Engineer: The target is a BrnT family toxin from an unclassified Sphingobium.

Target sequence: MRIEYDPSKRQKTLDARGLDFESIVMMFDRFHLIRTDERKDYGEVRYIMLGLLDERPVICVWTPRGDAIRVISMRIADDDEREIYWRELDRSR

Starting nanobody, numbered sequentially along the chain: QVQLVETGGGLVQPGGSLRLSCTASGFISVLRVYTWYRQAPGKQRELVAVIVEGNPFTNYTDSVRGRFTISRDNTKNMVYLQMNSLKPEDTAVYYCNVNGRRSWGQGTQVTVSS

Computed backbone of the complex, before any changes:
Amino acid sequence: MRIEYDPSKRQKTLDARGLDFESIVMMFDRFHLIRTDERKDYGEVRYIMLGLLDERPVICVWTPRGDAIRVISMRIADDDEREIYWRELDRSR
Amino acid sequence: QVQLVETGGGLVQPGGSLRLSCTASGFISVLRVYTWYRQAPGKQRELVAVIVEGNPFTNYTDSVRGRFTISRDNTKNMVYLQMNSLKPEDTAVYYCNVNGRRSWGQGTQVTVSS
């Protein structure tokens, strides 16, 4: 899988949150929810992904770029998002 | 409740083609993300291809890019992996996922041998 990102933002996120943009590959291998990001008209399709890294729910925003995934941001899910994650996982069983 | 059944594997000579199918049943209330992955004996499983419901996004691991094509039939909840120019290195059991939920079955064996 080909992954793109702003290197400065990747490093800041890694330093501040312990989350590496490259780890999005692992999020596809665990239960995840995805929707289009409709908060703004970005001029491109953006996805908001609620998935799992190191057994913790994580929000990752990314967009298709040709044959690659561009990771825009990554953060630990908040309490409401975490509750959604576990509830939807149970429903998928 | 999500159930996945893979079919279409077989024995094929190098340079040959196979088309794998995955039938998904059950409900997920969000966009579906289908993934094919494979595992050869004694190796870690490898992500092969990804497709997101609602096109146009697909993605592939580099070793199959240009040879494999993932596609979806929206009307039948079917996902396909068209595998062309097959190589012995492609020998593995192939599995499909929906949003990270793994197949219920044993996957489908692809064997590429001269």
């Amino acid at each position: 899988m080909r992954i793109e990102y702003d290197p400065s933002k990747r490093q800041k996120t890694l330093d501040a949150r312990g989350l590496d943009f490259e780890s999005i590959v692992m999020m596809f291998d665990r239960f995840h929810l995805i929707r289009t990001d409709e908060r703004k008209d970005y001029g491109e399709v953006r996805y908001i992904m609620l998935g799992l890294l190191d057994e913790r729910p994580v929000i990752c925003v990314w967009t298709p770029r040709g044959d690659a995934i561009r990771v825009i941001s990554m953060r630990i899910a908040d309490d409401d998002e975490r509750e959604i994650y576990w509830r939807e996982l149970d429903r998928s069983r | 409740q999500v159930q996945l059944v893979e079919t279409g594997g077989g024995l094929v000579q190098p340079g040959g083609s196979l088309r794998l199918s995955c039938t998904a049943s059950g409900f997920i209330s969000v966009l579906r993300v289908y993934t094919w992955y494979r595992q050869a004996p004694g190796k870690q499983r490898e992500l092969v291809a990804v497709i997101v419901e609602g096109n146009p996004f697909t993605n592939y691991t580099d070793s199959v890019r240009g040879r494999f094509t993932i596609s979806r039939d929206n009307t039948k909840n079917m996902v396909y992996l068209q595998m062309n120019s097959l190589k012995p290195e492609d020998t593995a059991v192939y599995y499909c996922n929906v949003n990270g939920r793994r197949s219920w079955g044993q996957g489908t064996q692809v064997t590429v041998s001269s």

Analyst: Every structure and binding outcome here is a prediction from modelling, not a measurement.

Engineer: The first candidate puts leucine in place of the binder's Ser29, isoleucine in place of Leu31 and serine in place of Arg101. Ser29 has no steady partner, Leu31 touches target Ile34, Arg35 and Tyr47, and Arg101 meets target Phe31, Leu89, Ser92 and Arg93. How does recognition change?

Analyst: Predicted recognition worsens sharply. No reliable binding arrangement emerges, so no single substitution can be blamed.

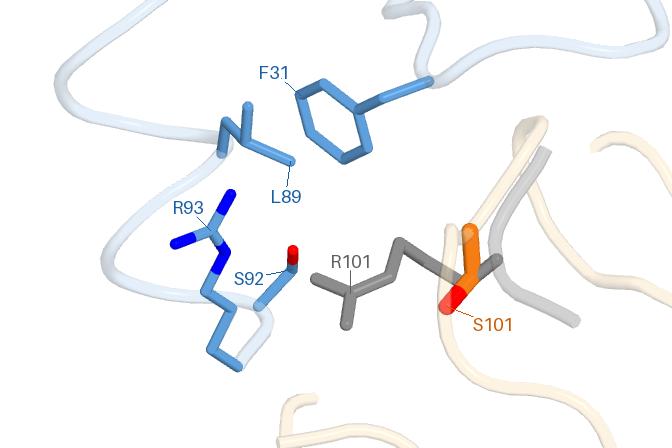
Serine in place of Arg101, overlaid on the earlier pose near target Phe31, Leu89, Ser92 and Arg93, with old side chains gray, new ones orange and the target blue. Throughout, dashed lines are the polar contacts of just the one model drawn; the text goes by what most predictions agree on, which may be fewer bonds.

Engineer: Do valine in place of CDR1's Arg32 and tyrosine in place of CDR2's Gly54 strengthen binding? Neither old residue holds a target contact.

Analyst: No, predicted binding weakens greatly, and the binder's placement becomes uncertain. The contacts don't explain why.

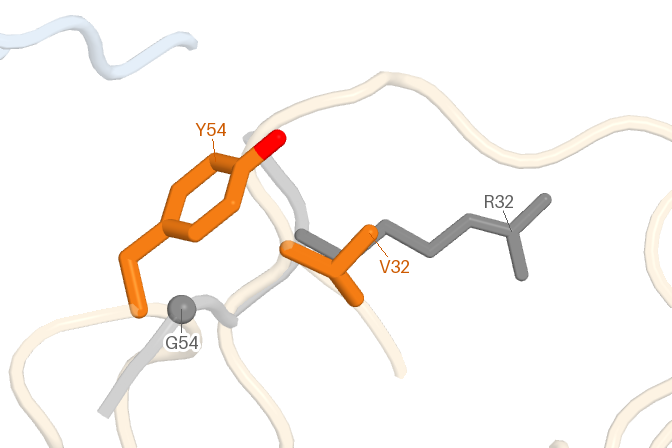
Valine in place of Arg32 and tyrosine in place of Gly54, with no target residue close enough to draw.

Engineer: Is binding worse or better with threonine in place of Val30, which touches target Leu33, and leucine in place of CDR3's Arg101?

Analyst: Better, by prediction, so this becomes the template, the design that receives further substitutions. Thr30 keeps that contact and hydrogen-bonds to target Ile34's backbone. Leu101 retains target Phe31 and Ser92 without placing positive charge beside target Arg93. Either may help, as may a new backbone bond between binder Gly100 and target Phe31.

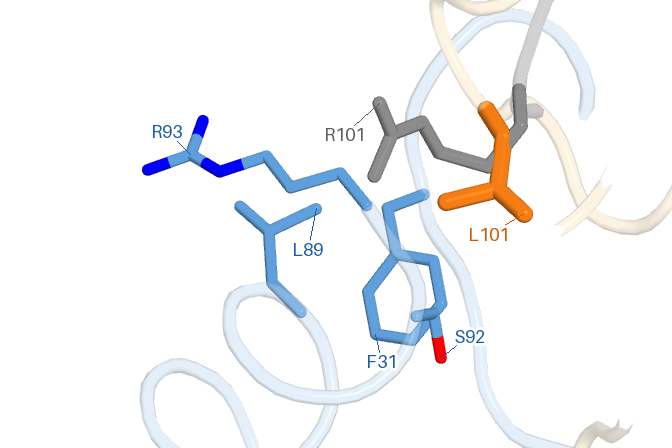
Leucine in place of Arg101, with target Phe31, Leu89, Ser92 and Arg93.

Engineer: I'm thinking about tyrosine in place of both Phe57 and Arg102. Phe57 nestles against target Trp62, Pro64, Ala68 and Ile69, while Arg102 sits near target Arg30. Worth it?

Analyst: Probably not; predicted binding falls steeply. Neither tyrosine finds a steady partner, and framework contacts with target Arg2 disappear. The largely nonpolar patch around Phe57 may have no place for a hydroxyl.

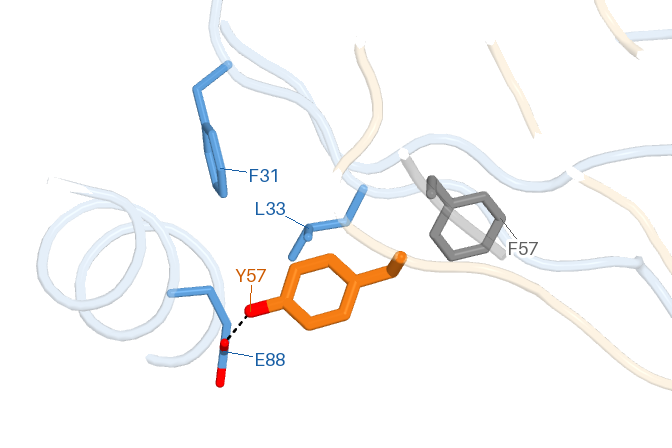
Tyrosine in place of Phe57, with the old binder overlaid on the new pose near target Phe31, Leu33 and Glu88.

Engineer: How does recognition respond to threonine in place of Val33, tyrosine in place of Gly54 and aspartate in place of Arg102? Val33 touches target Phe28, His32 and Ile34.

Analyst: Predicted recognition improves, and all three enter the template. Thr33, shaped like valine but polar, hydrogen-bonds to target His32. Tyr54 reaches target Thr36 and bonds through its backbone to target Tyr47. Asp102 has no steady partner but removes likely repulsion from target Arg30. Tyr54's success here casts suspicion on the earlier valine in place of Arg32.

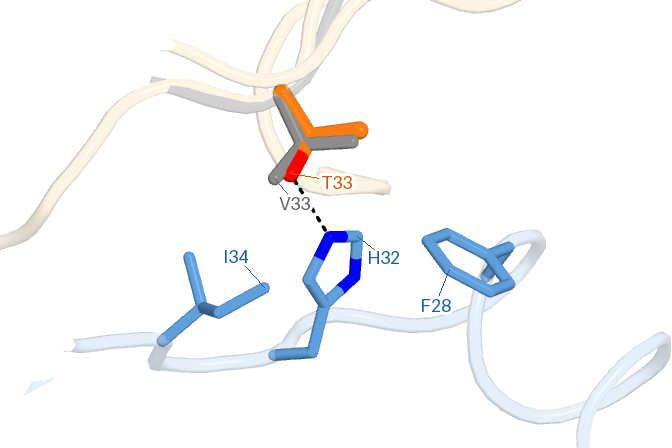
Threonine in place of Val33, with target Phe28, His32 and Ile34.

Engineer: Next come leucine in place of Ser29, aspartate in place of Asn55 and serine in place of Leu101. Ser29 now hydrogen-bonds to target Glu88, Asn55 meets target Val45 and Tyr47, and Leu101 touches target Phe31 and Ser92. Does binding beat the template's?

Analyst: Yes, stronger binding is predicted, and we keep all three. Leu29 rests against target Glu88, Asp55 retains target Val45, and Ser101 loses contact. Binder Val2 and Phe27 newly reach target Ser92 and Arg91, so the gain may be indirect. Leu29 and Ser101 also appeared in the first candidate, making its Ile31 suspect, though the background differs.

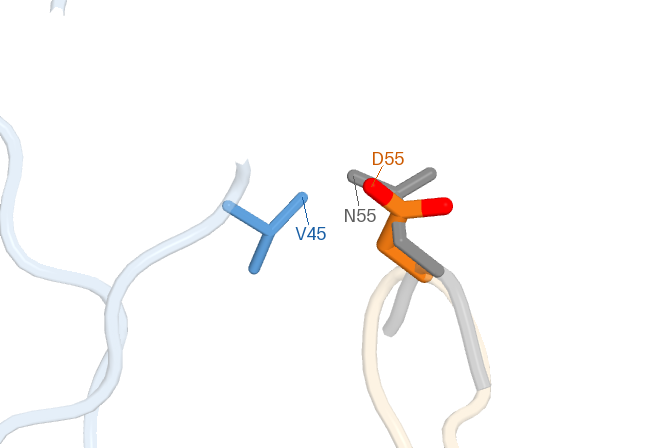
Aspartate in place of Asn55, with target Val45.

Engineer: Is binding worse or better with isoleucine in place of Tyr54 and serine in place of Asp55, which together contact target Thr36, Val45 and Tyr47?

Analyst: Neither; it is predicted to be about unchanged, and the template stays. Both new residues only graze target Tyr47. A restored salt bridge between binder Arg65 and target Asp67 may compensate.

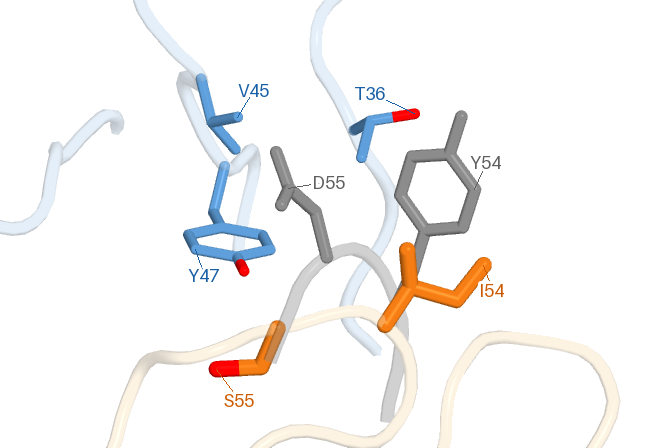
Isoleucine in place of Tyr54 and serine in place of Asp55, with target Thr36, Val45 and Tyr47.

Engineer: Are isoleucine in place of Thr30 and tryptophan in place of Asn99 worth trying? Thr30 touches target Leu33 and bonds to target Ile34's backbone, while Asn99 hydrogen-bonds with target His32.

Analyst: Probably not; a large loss is predicted, with no dependable docking. Isoleucine lacks the hydroxyl, and tryptophan may be too bulky where CDR3 runs close to the target's backbone.

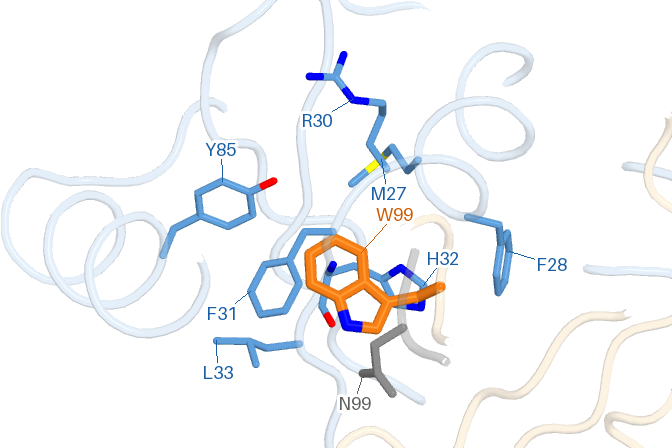
Tryptophan in place of Asn99, overlaid on the earlier pose near target Phe28, Phe31, His32 and Leu33.

Engineer: How do leucine in place of Val52 and aspartate in place of Gly100 alter recognition? Val52 touches target Tyr47 and Trp62, and Gly100 pairs with target Phe31's backbone.

Analyst: Predicted recognition is far worse, and the model cannot settle on a complex. Aspartate might crowd the backbone pairing or sit unfavorably near target Asp29, but leucine could contribute too.

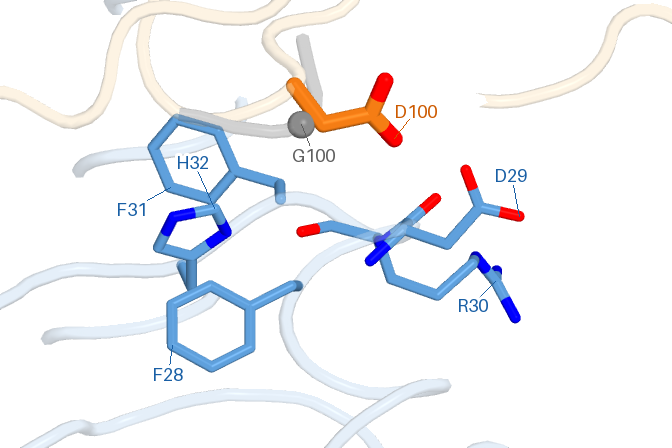
Aspartate in place of Gly100, with the target stretch from Phe28 to His32.

Engineer: Does leucine in place of Val52 strengthen binding if paired with serine in place of Thr33, which touches target Phe28 and bonds to target His32?

Analyst: No, predicted binding weakens. Ser33 keeps the bond but loses target Phe28, suggesting threonine's methyl group is useful. Leu52 retains valine's partners, while binder Val2, Phe27 and Leu29 lose contacts. The milder decline points toward Asp100 as the previous candidate's bigger problem.

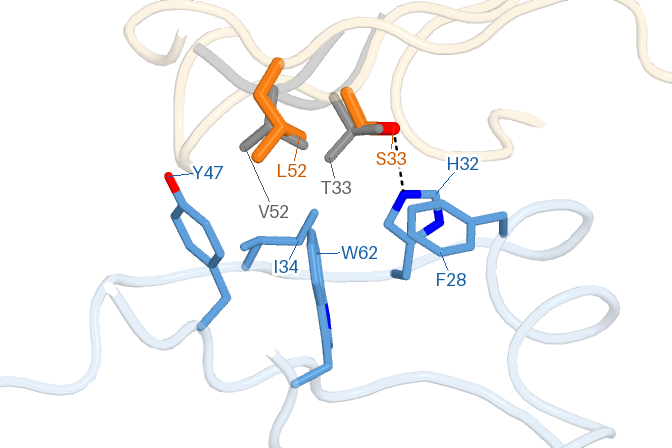
Serine in place of Thr33 and leucine in place of Val52, with target Phe28, His32, Ile34, Tyr47 and Trp62.

Engineer: Is binding worse or better with isoleucine in place of Leu31 and arginine in place of Asp102? Leu31 lies against target Ile34, Arg35 and Tyr47, and Asp102 now forms a salt bridge with target Arg93.

Analyst: Much worse, by prediction. Ile31 keeps leucine's partners, but Arg102 sits near target Arg30 and Arg93. Trading attraction for repulsion is a plausible cause, though isoleucine may share the blame.

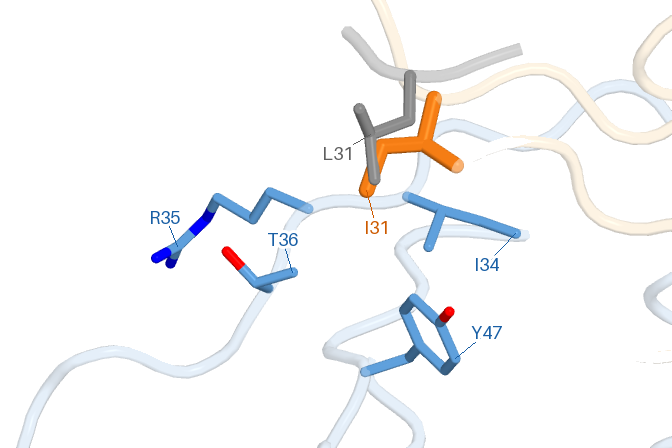
Isoleucine in place of Leu31, with target Ile34, Arg35, Thr36 and Tyr47.

Engineer: I'm considering threonine in place of Ile28, which only brushes target Phe31, and aspartate in place of Pro56, which has no steady partner. Worth it?

Analyst: Probably, yes. A gain is predicted, and this becomes the template. Neither new residue holds a contact, but binder Leu29 gains target Phe31, Thr33 gains target Ile34, and Tyr54 leans on target Tyr47. The binder's first residues lose their contacts. The loops may simply settle differently.

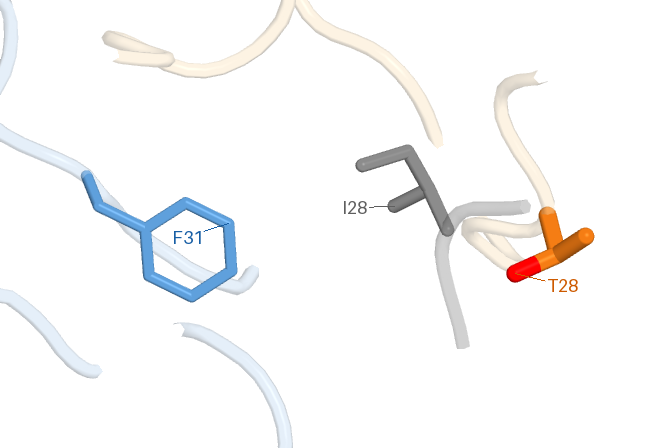
Threonine in place of Ile28, with target Phe31.

Engineer: How is recognition altered by isoleucine in place of Leu31 and glycine in place of Tyr54? Leu31 now touches target Ile34 and Arg35, while Tyr54 covers target Thr36, Val45 and Tyr47.

Analyst: Predicted recognition worsens. Ile31 keeps its partners and adds target Tyr47, but Gly54 touches nothing steadily. Uncovering that surface may cost binding, although neither substitution is isolated.

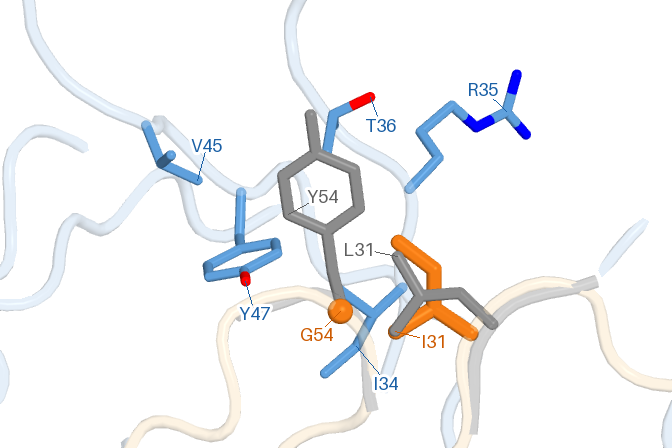
Isoleucine in place of Leu31 and glycine in place of Tyr54, with target Ile34, Arg35, Thr36, Val45 and Tyr47.

Engineer: Does binding strengthen with isoleucine in place of Leu31, leucine in place of Tyr54 and asparagine in place of Asp102, the partner of target Arg93?

Analyst: No, weaker binding is predicted. Leu54 reaches only target Thr36, and neutral Asn102 loses the salt bridge. Ile31 preserves its contacts, yet every candidate carrying it has declined, perhaps because branching near the backbone suits this loop poorly.

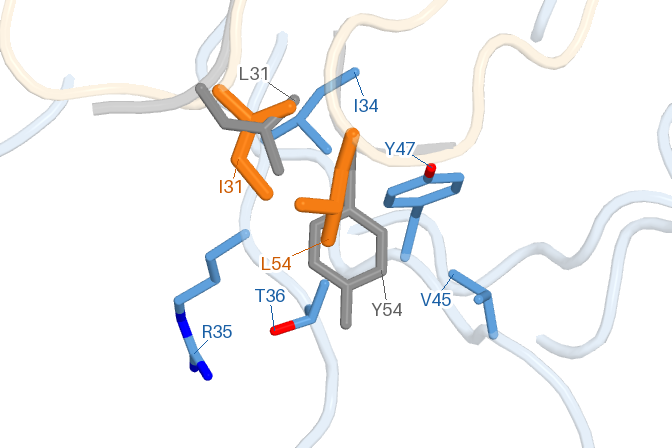
Isoleucine in place of Leu31 and leucine in place of Tyr54, with target Ile34, Arg35, Thr36, Val45 and Tyr47.

Engineer: Is binding worse or better with serine in place of both Thr33 and Thr58, plus lysine in place of Asn99? Thr33 and Asn99 both bond to target His32, while Thr58 skims target Asp67.

Analyst: Far worse, as modelled, with no trustworthy placement. Ser33 previously allowed docking, so suspicion leans toward Lys99, which is long and cannot reproduce asparagine's amide bonding.

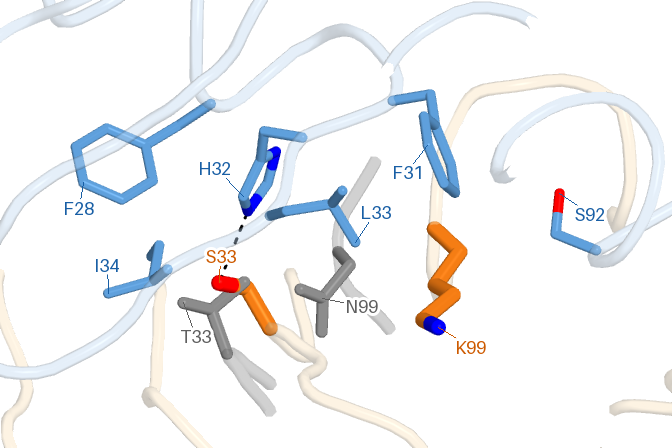
Lysine in place of Asn99 and serine in place of Thr33, with target Phe28, Phe31, His32 and Ile34.

Engineer: Are phenylalanine in place of Tyr54 and serine in place of Asp55 worthwhile? Both old residues touch target Tyr47, and Asp55 hydrogen-bonds to it.

Analyst: Probably not; predicted binding drops sharply. Ser55 keeps the bond, but Phe54 loses all steady contact, and binder Leu29, Leu47 and Phe57 each lose a partner. The missing hydroxyl is an incomplete explanation, since Ile54 with Ser55 was tolerated on an earlier template.

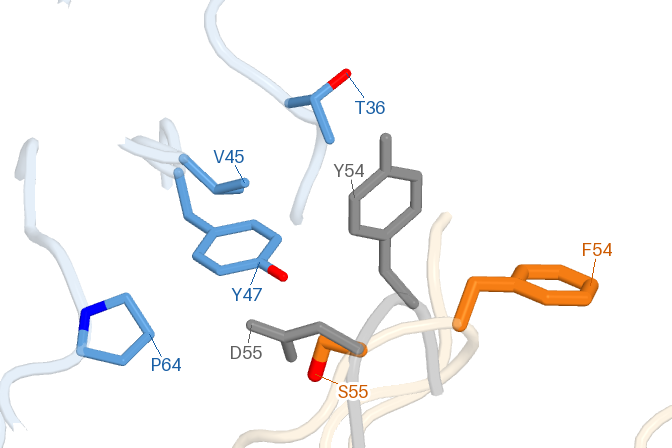
Phenylalanine in place of Tyr54 and serine in place of Asp55, with target Thr36, Val45, Tyr47 and Pro64.

Engineer: How do phenylalanine in place of Asn59 and alanine in place of Gly100 affect recognition? Asn59 touches target Met1 and bonds to the backbone of target Arg2 and Asp67, while Gly100 pairs with target Phe31.

Analyst: Predicted recognition is essentially unchanged, so the template stands. Phe59 trades hydrogen bonds for nonpolar contact with target Met1, Phe28 and Ile69, perhaps an even exchange. Ala100 preserves the backbone pairing and touches target Arg30, so a small side chain seems to fit.

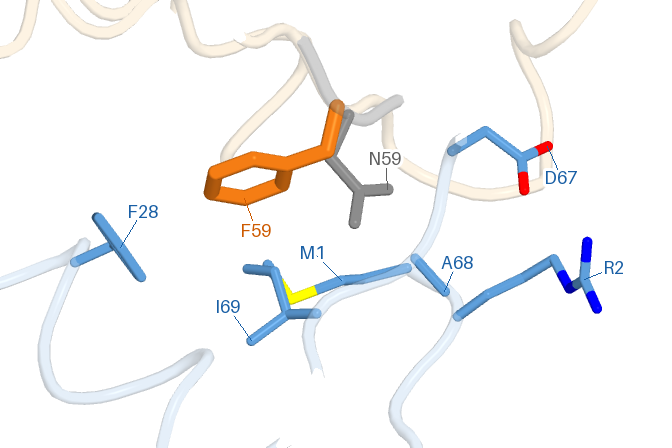
Phenylalanine in place of Asn59, with target Met1, Arg2, Phe28, Asp67, Ala68 and Ile69.

Engineer: Which design comes out best overall?

Analyst: The current template, confidently modelled and predicted to bind far better than the start. It carries forward Thr28, Leu29, Thr30, Thr33, Tyr54, Asp55, Asp56, Ser101 and Asp102.

Final sequence: QVQLVETGGGLVQPGGSLRLSCTASGFTLTLRTYTWYRQAPGKQRELVAVIVEYDDFTNYTDSVRGRFTISRDNTKNMVYLQMNSLKPEDTAVYYCNVNGSDSWGQGTQVTVSS

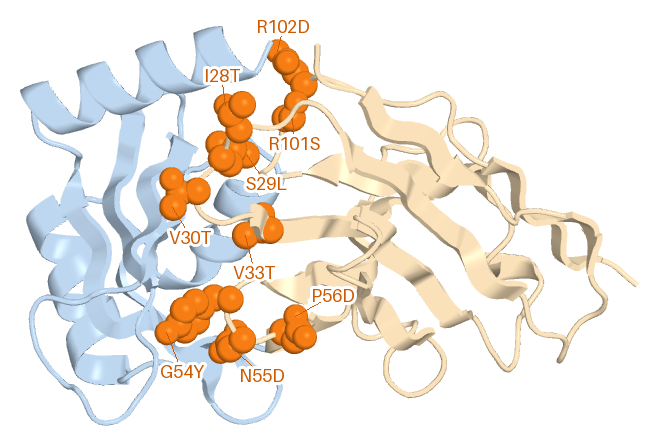
The final complex, with the target pale blue, the binder pale orange and side chains differing from the start as orange spheres.

Engineer: What does this target want from a binder?

Analyst: The predictions favor close polar pairing along target Phe31 and His32, from binder Thr33, Asn99 and a small residue at 100. They favor nonpolar cover beside it: binder Leu29 on target Phe31, Leu31 on target Ile34 and Arg35, Val52 on target Tyr47 and Trp62, and Phe57 on the patch around target Pro64 and Ile69. Binder Tyr54 and Asp55 suit target Tyr47, and an acid at binder 102 suits target Arg93, while 59 appears to accept an amide or a ring.

They disfavor bulk at binder 99, aspartate at 100, positive charge at 102, isoleucine at 31, tyrosine at 57 and replacing Arg32 with valine. Because substitutions always came in groups, each preference remains an inference.